User: This 84-residue minibinder is aimed at a thioesterase domain-containing protein from Filobasidiaceae. How does the starting design sit on it?

Target: MACLRAVKEAWQGSMKVQGHDWRVLSGLRFTQARPGFLQAKLAVERGHVNKFMTVHGGVIMTLTDSMASLALTTSGLPPPTGVSTNIQTEFLRPAGKEGGEFVIEAEVVKLGKLLATTRINFYDSDDVSTRKLLAFGSHTKAVNKAWEACGGKMVKYSADGETVIE

Starting design: GAEELRKAILEMIRPTSYSRRPGESPKGEGETLVLRYPAPPDNATKDAIFDALEGAAHYFDGDRVIVYADSKAEADALARRVRN

Reply: Every structure and binding effect here comes from computation, not measurement. The binder's second helix lies against the target's Arg5, Lys8, Glu9 and Gln12. Its third strand meets target Gln12 and Lys16, while its Tyr68 reaches Gln18 and Trp22. A binder loop, Glu24 to Lys27, engages target Trp22, Arg23, Ser26 and Glu45.

User: What does Pro26Val/Asp47Glu/Phe60Leu do? Pro26 rests on target Trp22 and Ser26 and hydrogen-bonds to Arg23 through the backbone, Asp47 meets Met1 and Arg5, and Phe60 contacts Gln12.

Reply: Computed binding goes down sharply, and the variant has no reliable placement. No single edit can be blamed.

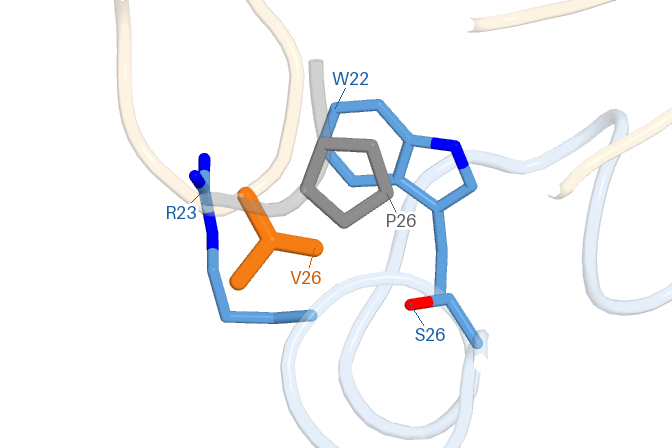
Pro26Val overlaid on the earlier pose near target Trp22, Arg23 and Ser26, with the old side chain gray, the new one orange and target residues blue. Each close-up shows one of several predicted models, with close polar atoms joined by dashes; the discussion ignores those that don't recur across predictions.

User: And Tyr59Asp? That strand tyrosine lies against target Gln12 and Lys16.

Reply: Predicted binding is greatly reduced, with no dependable pose. A short, charged side chain probably cannot replace the ring's broad surface, even near a lysine.

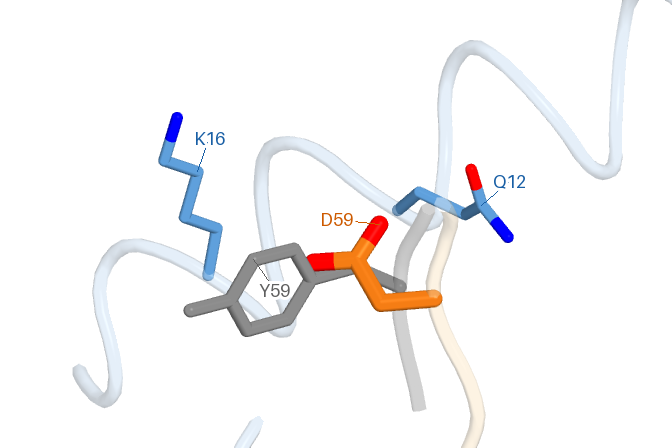
Tyr59Asp overlaid on the earlier pose, beside target Gln12 and Lys16.

User: What about Glu31Trp, in the second strand, where glutamate makes no lasting target contact?

Reply: It is predicted to bind more tightly and becomes the incumbent. Trp31 also stays off the target, but binder Ala57 now meets target Met15, so the benefit may be indirect.

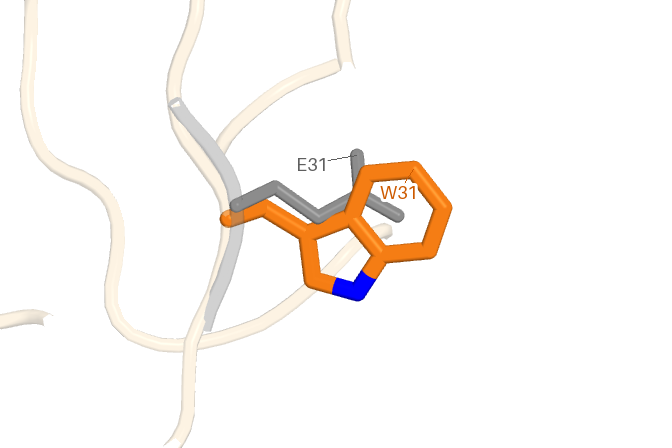
Glu31Trp, with no target residue close enough to draw.

User: How does Lys46Met/Phe50Tyr/Ala56Gly fare? Lys46 pairs with target Glu9, Phe50 covers Lys8, Glu9 and Gln12, and Ala56 grazes Ser26.

Reply: It is expected to reduce affinity greatly. Met46 cannot form the salt bridge, Tyr50 keeps only Lys8, and Gly56 still grazes Ser26. Binder Asp51 and Glu54 also lose their bridges to target Lys8 and Arg29, suggesting a wider disturbance.

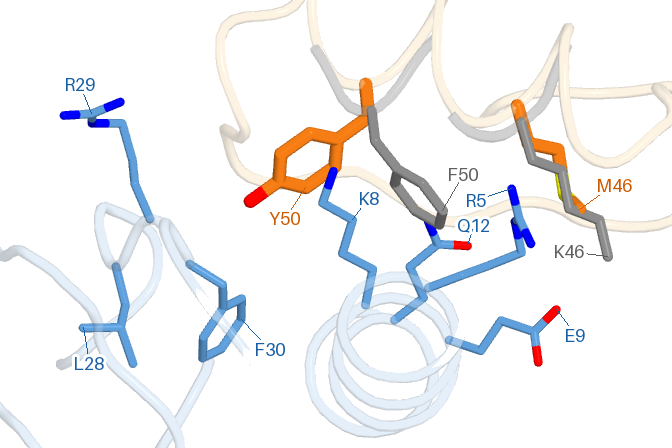
Phe50Tyr and Lys46Met, with target residues including Arg5, Lys8, Glu9 and Gln12.

User: And Thr32His? This strand threonine has no consistent target partner.

Reply: Computed binding goes up, so His32 joins Trp31 in the incumbent. It only brushes target Gln18, but binder Tyr68 now rests against Met15 and hydrogen-bonds to its backbone. The histidine may help seat that tyrosine.

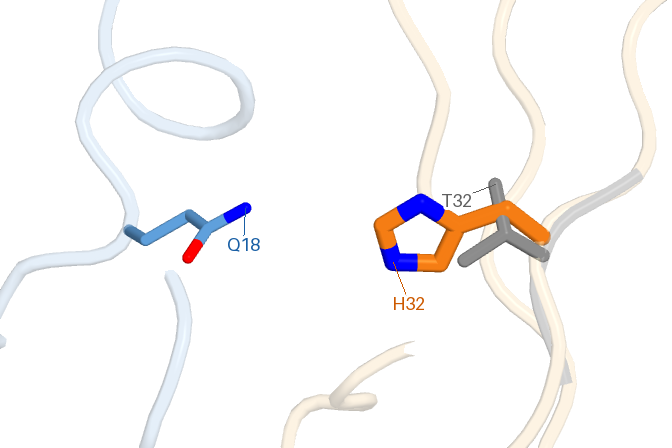
Thr32His beside target Gln18.

User: What about Asp47Glu/Tyr59Phe/Phe60Ile? Asp47 touches target Met1 and pairs with Arg5, both rings contact Gln12, and Tyr59 also meets Lys16.

Reply: Predicted binding is reduced. Glu47 keeps the Arg5 bridge but leaves Met1, Phe59 and Ile60 retain their partners, and binder Asp61 gains a bridge to Lys16. These contacts do not clearly explain the decline.

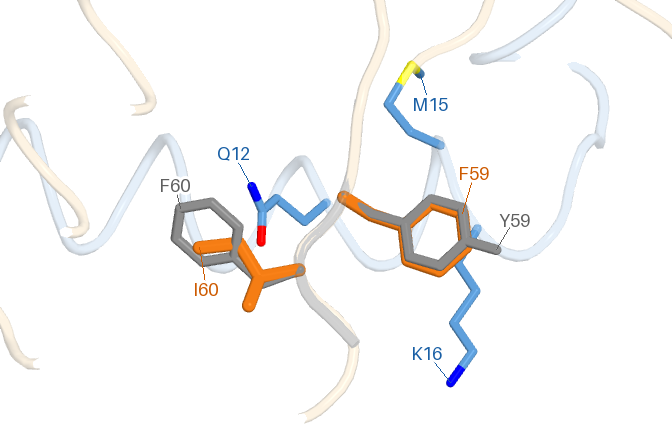
Tyr59Phe and Phe60Ile near target Gln12, Met15 and Lys16.

User: And Gly55Pro, at a loop glycine that skims target Ser26, Gly27 and Arg29?

Reply: Predicted binding is essentially unchanged, and the incumbent stays. Pro55 settles against Arg29 while binder Phe50 loses target Glu9, perhaps an even trade.

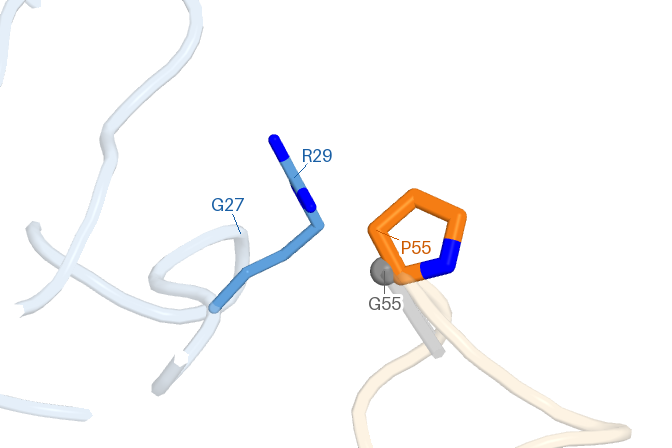
Gly55Pro beside target Gly27 and Arg29.

User: What does Ser25Glu do? This loop serine lightly touches target Trp22 and Arg23.

Reply: Computed binding falls steeply, leaving no trustworthy pose. The loop may not accommodate extra bulk or charge here, though serine's slight contacts reveal little.

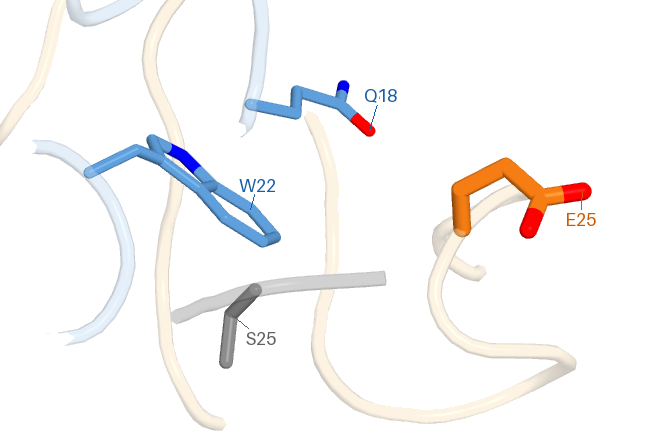
Ser25Glu overlaid on the earlier pose, near target Gln18 and Trp22.

User: How about Ile49Leu/Gly55Pro/Phe60Met? Helical Ile49 has no regular target contact, Gly55 skims Ser26, Gly27 and Arg29, and Phe60 lies against Gln12 with a backbone hydrogen bond.

Reply: This is expected to enhance affinity, and all three edits enter the incumbent. Leu49 stays off the target, Pro55 skims the same residues, and Met60 preserves the Gln12 contacts. Binder Glu54 replaces Asp51 as partner to target Lys8, Asp61 bridges to Lys16, and Phe50 loses Glu9 and Gln12. Pro55 alone made little difference, so the gain probably involves the other edits.

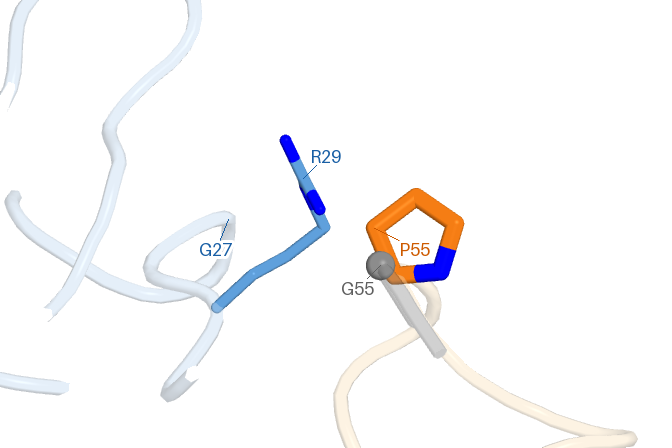
Gly55Pro with target Gly27 and Arg29.

User: And Glu24Asp/Glu54Asp/Met60Glu? Glu24 rests on target Trp22 and pairs with Arg23, Glu54 pairs with Lys8, and Met60 holds Gln12.

Reply: The variant is predicted to bind far more weakly, and its placement is uncertain. The shorter acids may not reach their partners, but the new charge at 60 could also contribute.

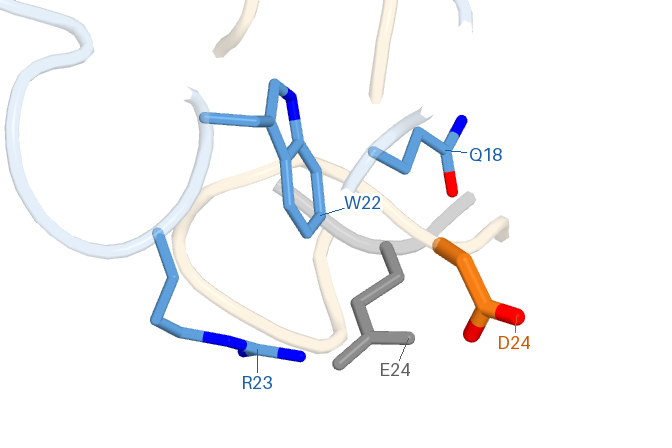
Glu24Asp overlaid on the earlier pose, near target Gln18, Trp22 and Arg23.

User: What about Lys27His/Glu54Asp/Met60Gln? Lys27 forms a salt bridge with target Glu45, Glu54 with Lys8, and Met60 contacts Gln12.

Reply: Predicted binding is much reduced. His27 makes only a hydrogen bond to Glu45, Asp54 leaves Lys8 and grazes Arg29, and Gln60 hardly reaches Gln12. Binder Phe50 regains Gln12, but the lost bridges plausibly matter more.

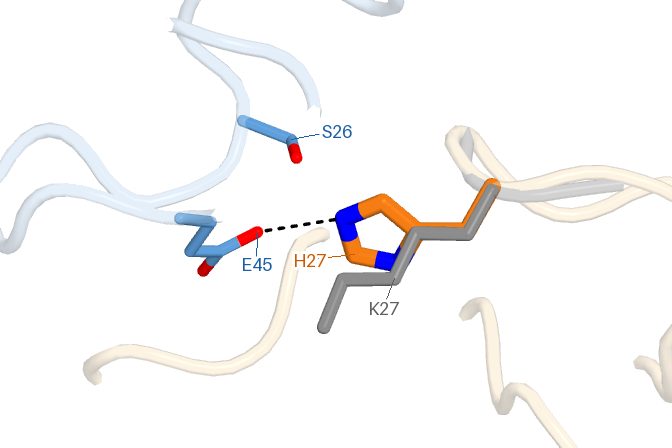
Lys27His near target Ser26 and Glu45.

User: And Glu24Ser/Pro26Ser/Tyr59Ala? Glu24 and Pro26 share target Trp22 and reach Arg23 and Ser26 respectively, while Tyr59 covers Gln12 and Lys16.

Reply: Computed binding drops heavily, and no convincing pose emerges. Smaller side chains likely strip contact from both patches at once.

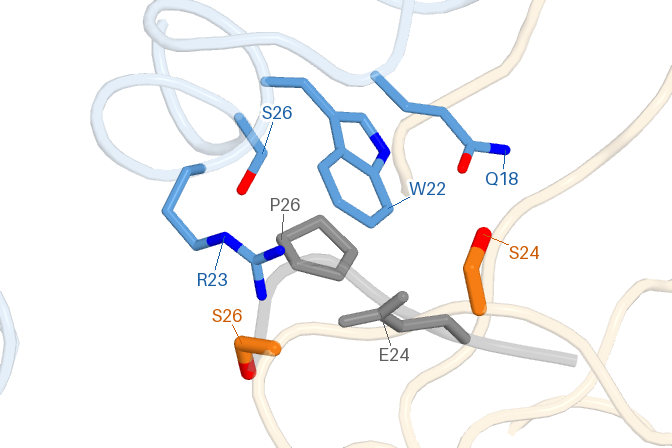
Pro26Ser and Glu24Ser overlaid on the earlier pose, near target Gln18, Trp22, Arg23 and Ser26.

User: How does Glu24Asn/Ser25Leu/Lys27Gly fare? Glu24 and Lys27 pair with target Arg23 and Glu45, and Ser25 brushes Trp22 and Arg23.

Reply: A large reduction in affinity is expected. Asn24 and Leu25 only graze Trp22, and Gly27 loses contact. Binder Pro26 shifts from target Ser26 to Arg23, and Glu54 from Lys8 to Arg29. Removing the loop's salt bridges probably loosens it.

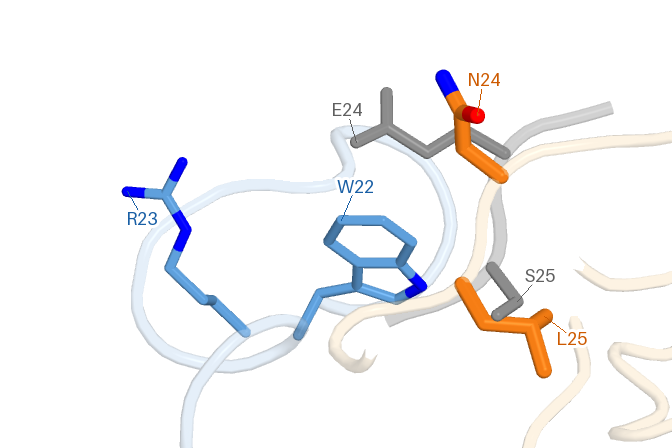
Glu24Asn and Ser25Leu beside target Trp22 and Arg23.

User: What about Pro26Met alone, where proline sits against target Trp22 and Ser26?

Reply: It is predicted to bind much more weakly. Met26 keeps both partners and adds a backbone hydrogen bond to Arg23. Binder Pro55 gains target Gly27, while Met60 loses its packing against Gln12. Proline's rigidity may matter more than its contacts.

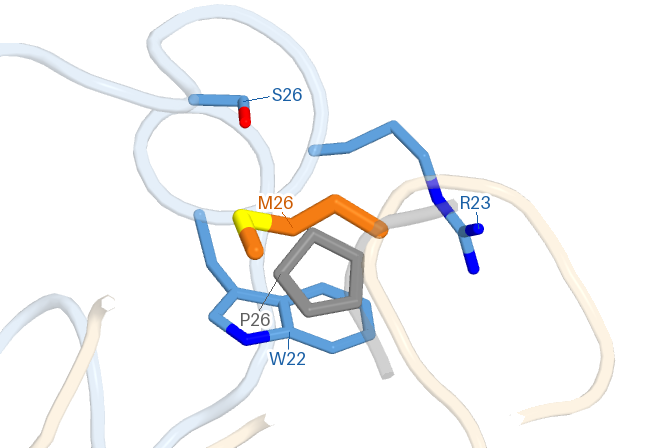
Pro26Met with target Trp22, Arg23 and Ser26.

User: And Lys27Val, at the lysine paired with target Glu45?

Reply: Computed binding goes down. Valine, short and uncharged, makes no lasting contact, which suggests that the salt bridge contributes.

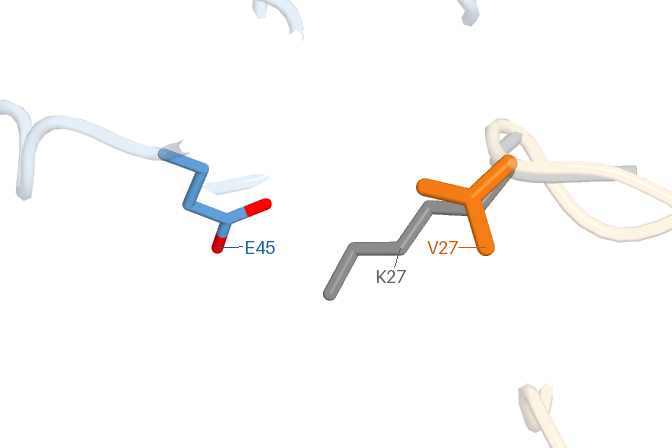
Lys27Val near target Glu45.

User: What does Asn43Asp do? That helical asparagine lies against target Arg5.

Reply: Predicted binding stays about level, so the incumbent is retained. Asp43 adds a salt bridge to Arg5 but sits near target Glu9, where repulsion may cancel the benefit.

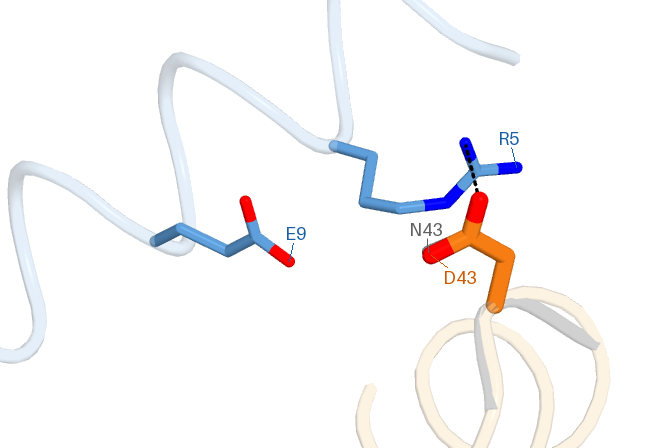
Asn43Asp with target Arg5 and Glu9.

User: And Tyr59His, at the ring covering target Gln12 and Lys16?

Reply: It is expected to reduce affinity. His59 keeps both partners, but binder Met60 loses its Gln12 packing, Asp61 its Lys16 bridge, and Tyr68 its hydrogen bond to Met15. The larger ring may support this whole patch.

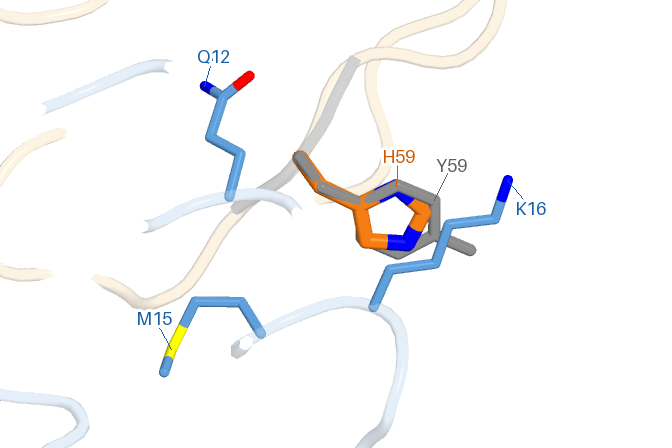
Tyr59His near target Gln12, Met15 and Lys16.

User: What about Pro26Gly/Asn43Tyr/His58Phe? Pro26 meets target Trp22 and Ser26, Asn43 touches Arg5, and His58 hydrogen-bonds to Gln12.

Reply: Predicted binding is greatly reduced, with no credible pose. A floppier loop, added bulk or phenylalanine's inability to make that hydrogen bond could each be responsible.

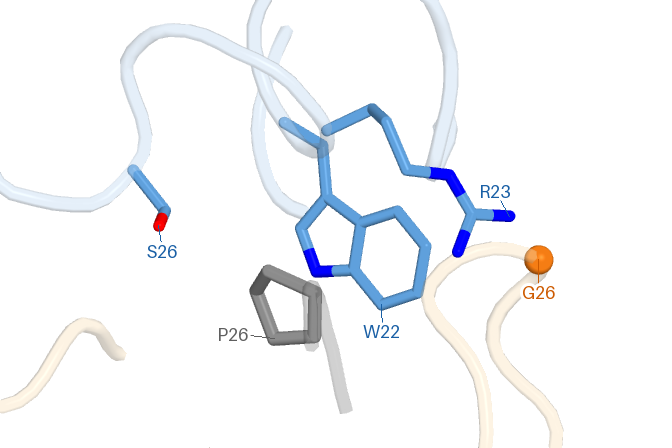
Pro26Gly overlaid on the earlier pose, near target Trp22, Arg23 and Ser26.

User: Which design comes out best?

Reply: The incumbent, carrying Glu31Trp/Thr32His/Ile49Leu/Gly55Pro/Phe60Met, is predicted to bind far more tightly than the start, with a confidently modelled interface.

Final design: GAEELRKAILEMIRPTSYSRRPGESPKGEGWHLVLRYPAPPDNATKDALFDALEPAAHYMDGDRVIVYADSKAEADALARRVRN

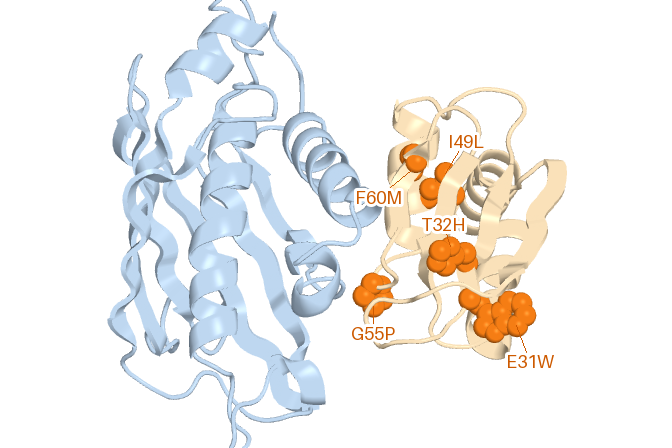
The final complex, with the target pale blue, the binder pale orange and side chains that differ from the start as orange spheres.

User: So what does this target want from a binder?

Reply: The predictions favor a loop with rigid Pro26 against target Trp22, small Ser25, and long charged side chains at 24 and 27 for target Arg23 and Glu45. On the strand, they favor Tyr59's large ring across target Gln12 and Lys16, with His58 and Met60 holding Gln12 and Asp61 pairing with Lys16. Binder Tyr68 covers target Met15, Gln18 and Trp22, and Trp31 and His32 seem to help indirectly.

Along the target's first helix, the favored design matches charges, with binder Asp47, Glu54 and Lys46 facing Arg5, Lys8 and Glu9, and Phe50 supplying a nonpolar surface. Evidence for these positions comes from combined edits, so it is less certain.

The predictions argue against replacing Pro26, shrinking Tyr59, putting glutamate at 25, or shortening or neutralizing salt-bridging side chains. They also offer no gain for an added acid that lands beside target Glu9.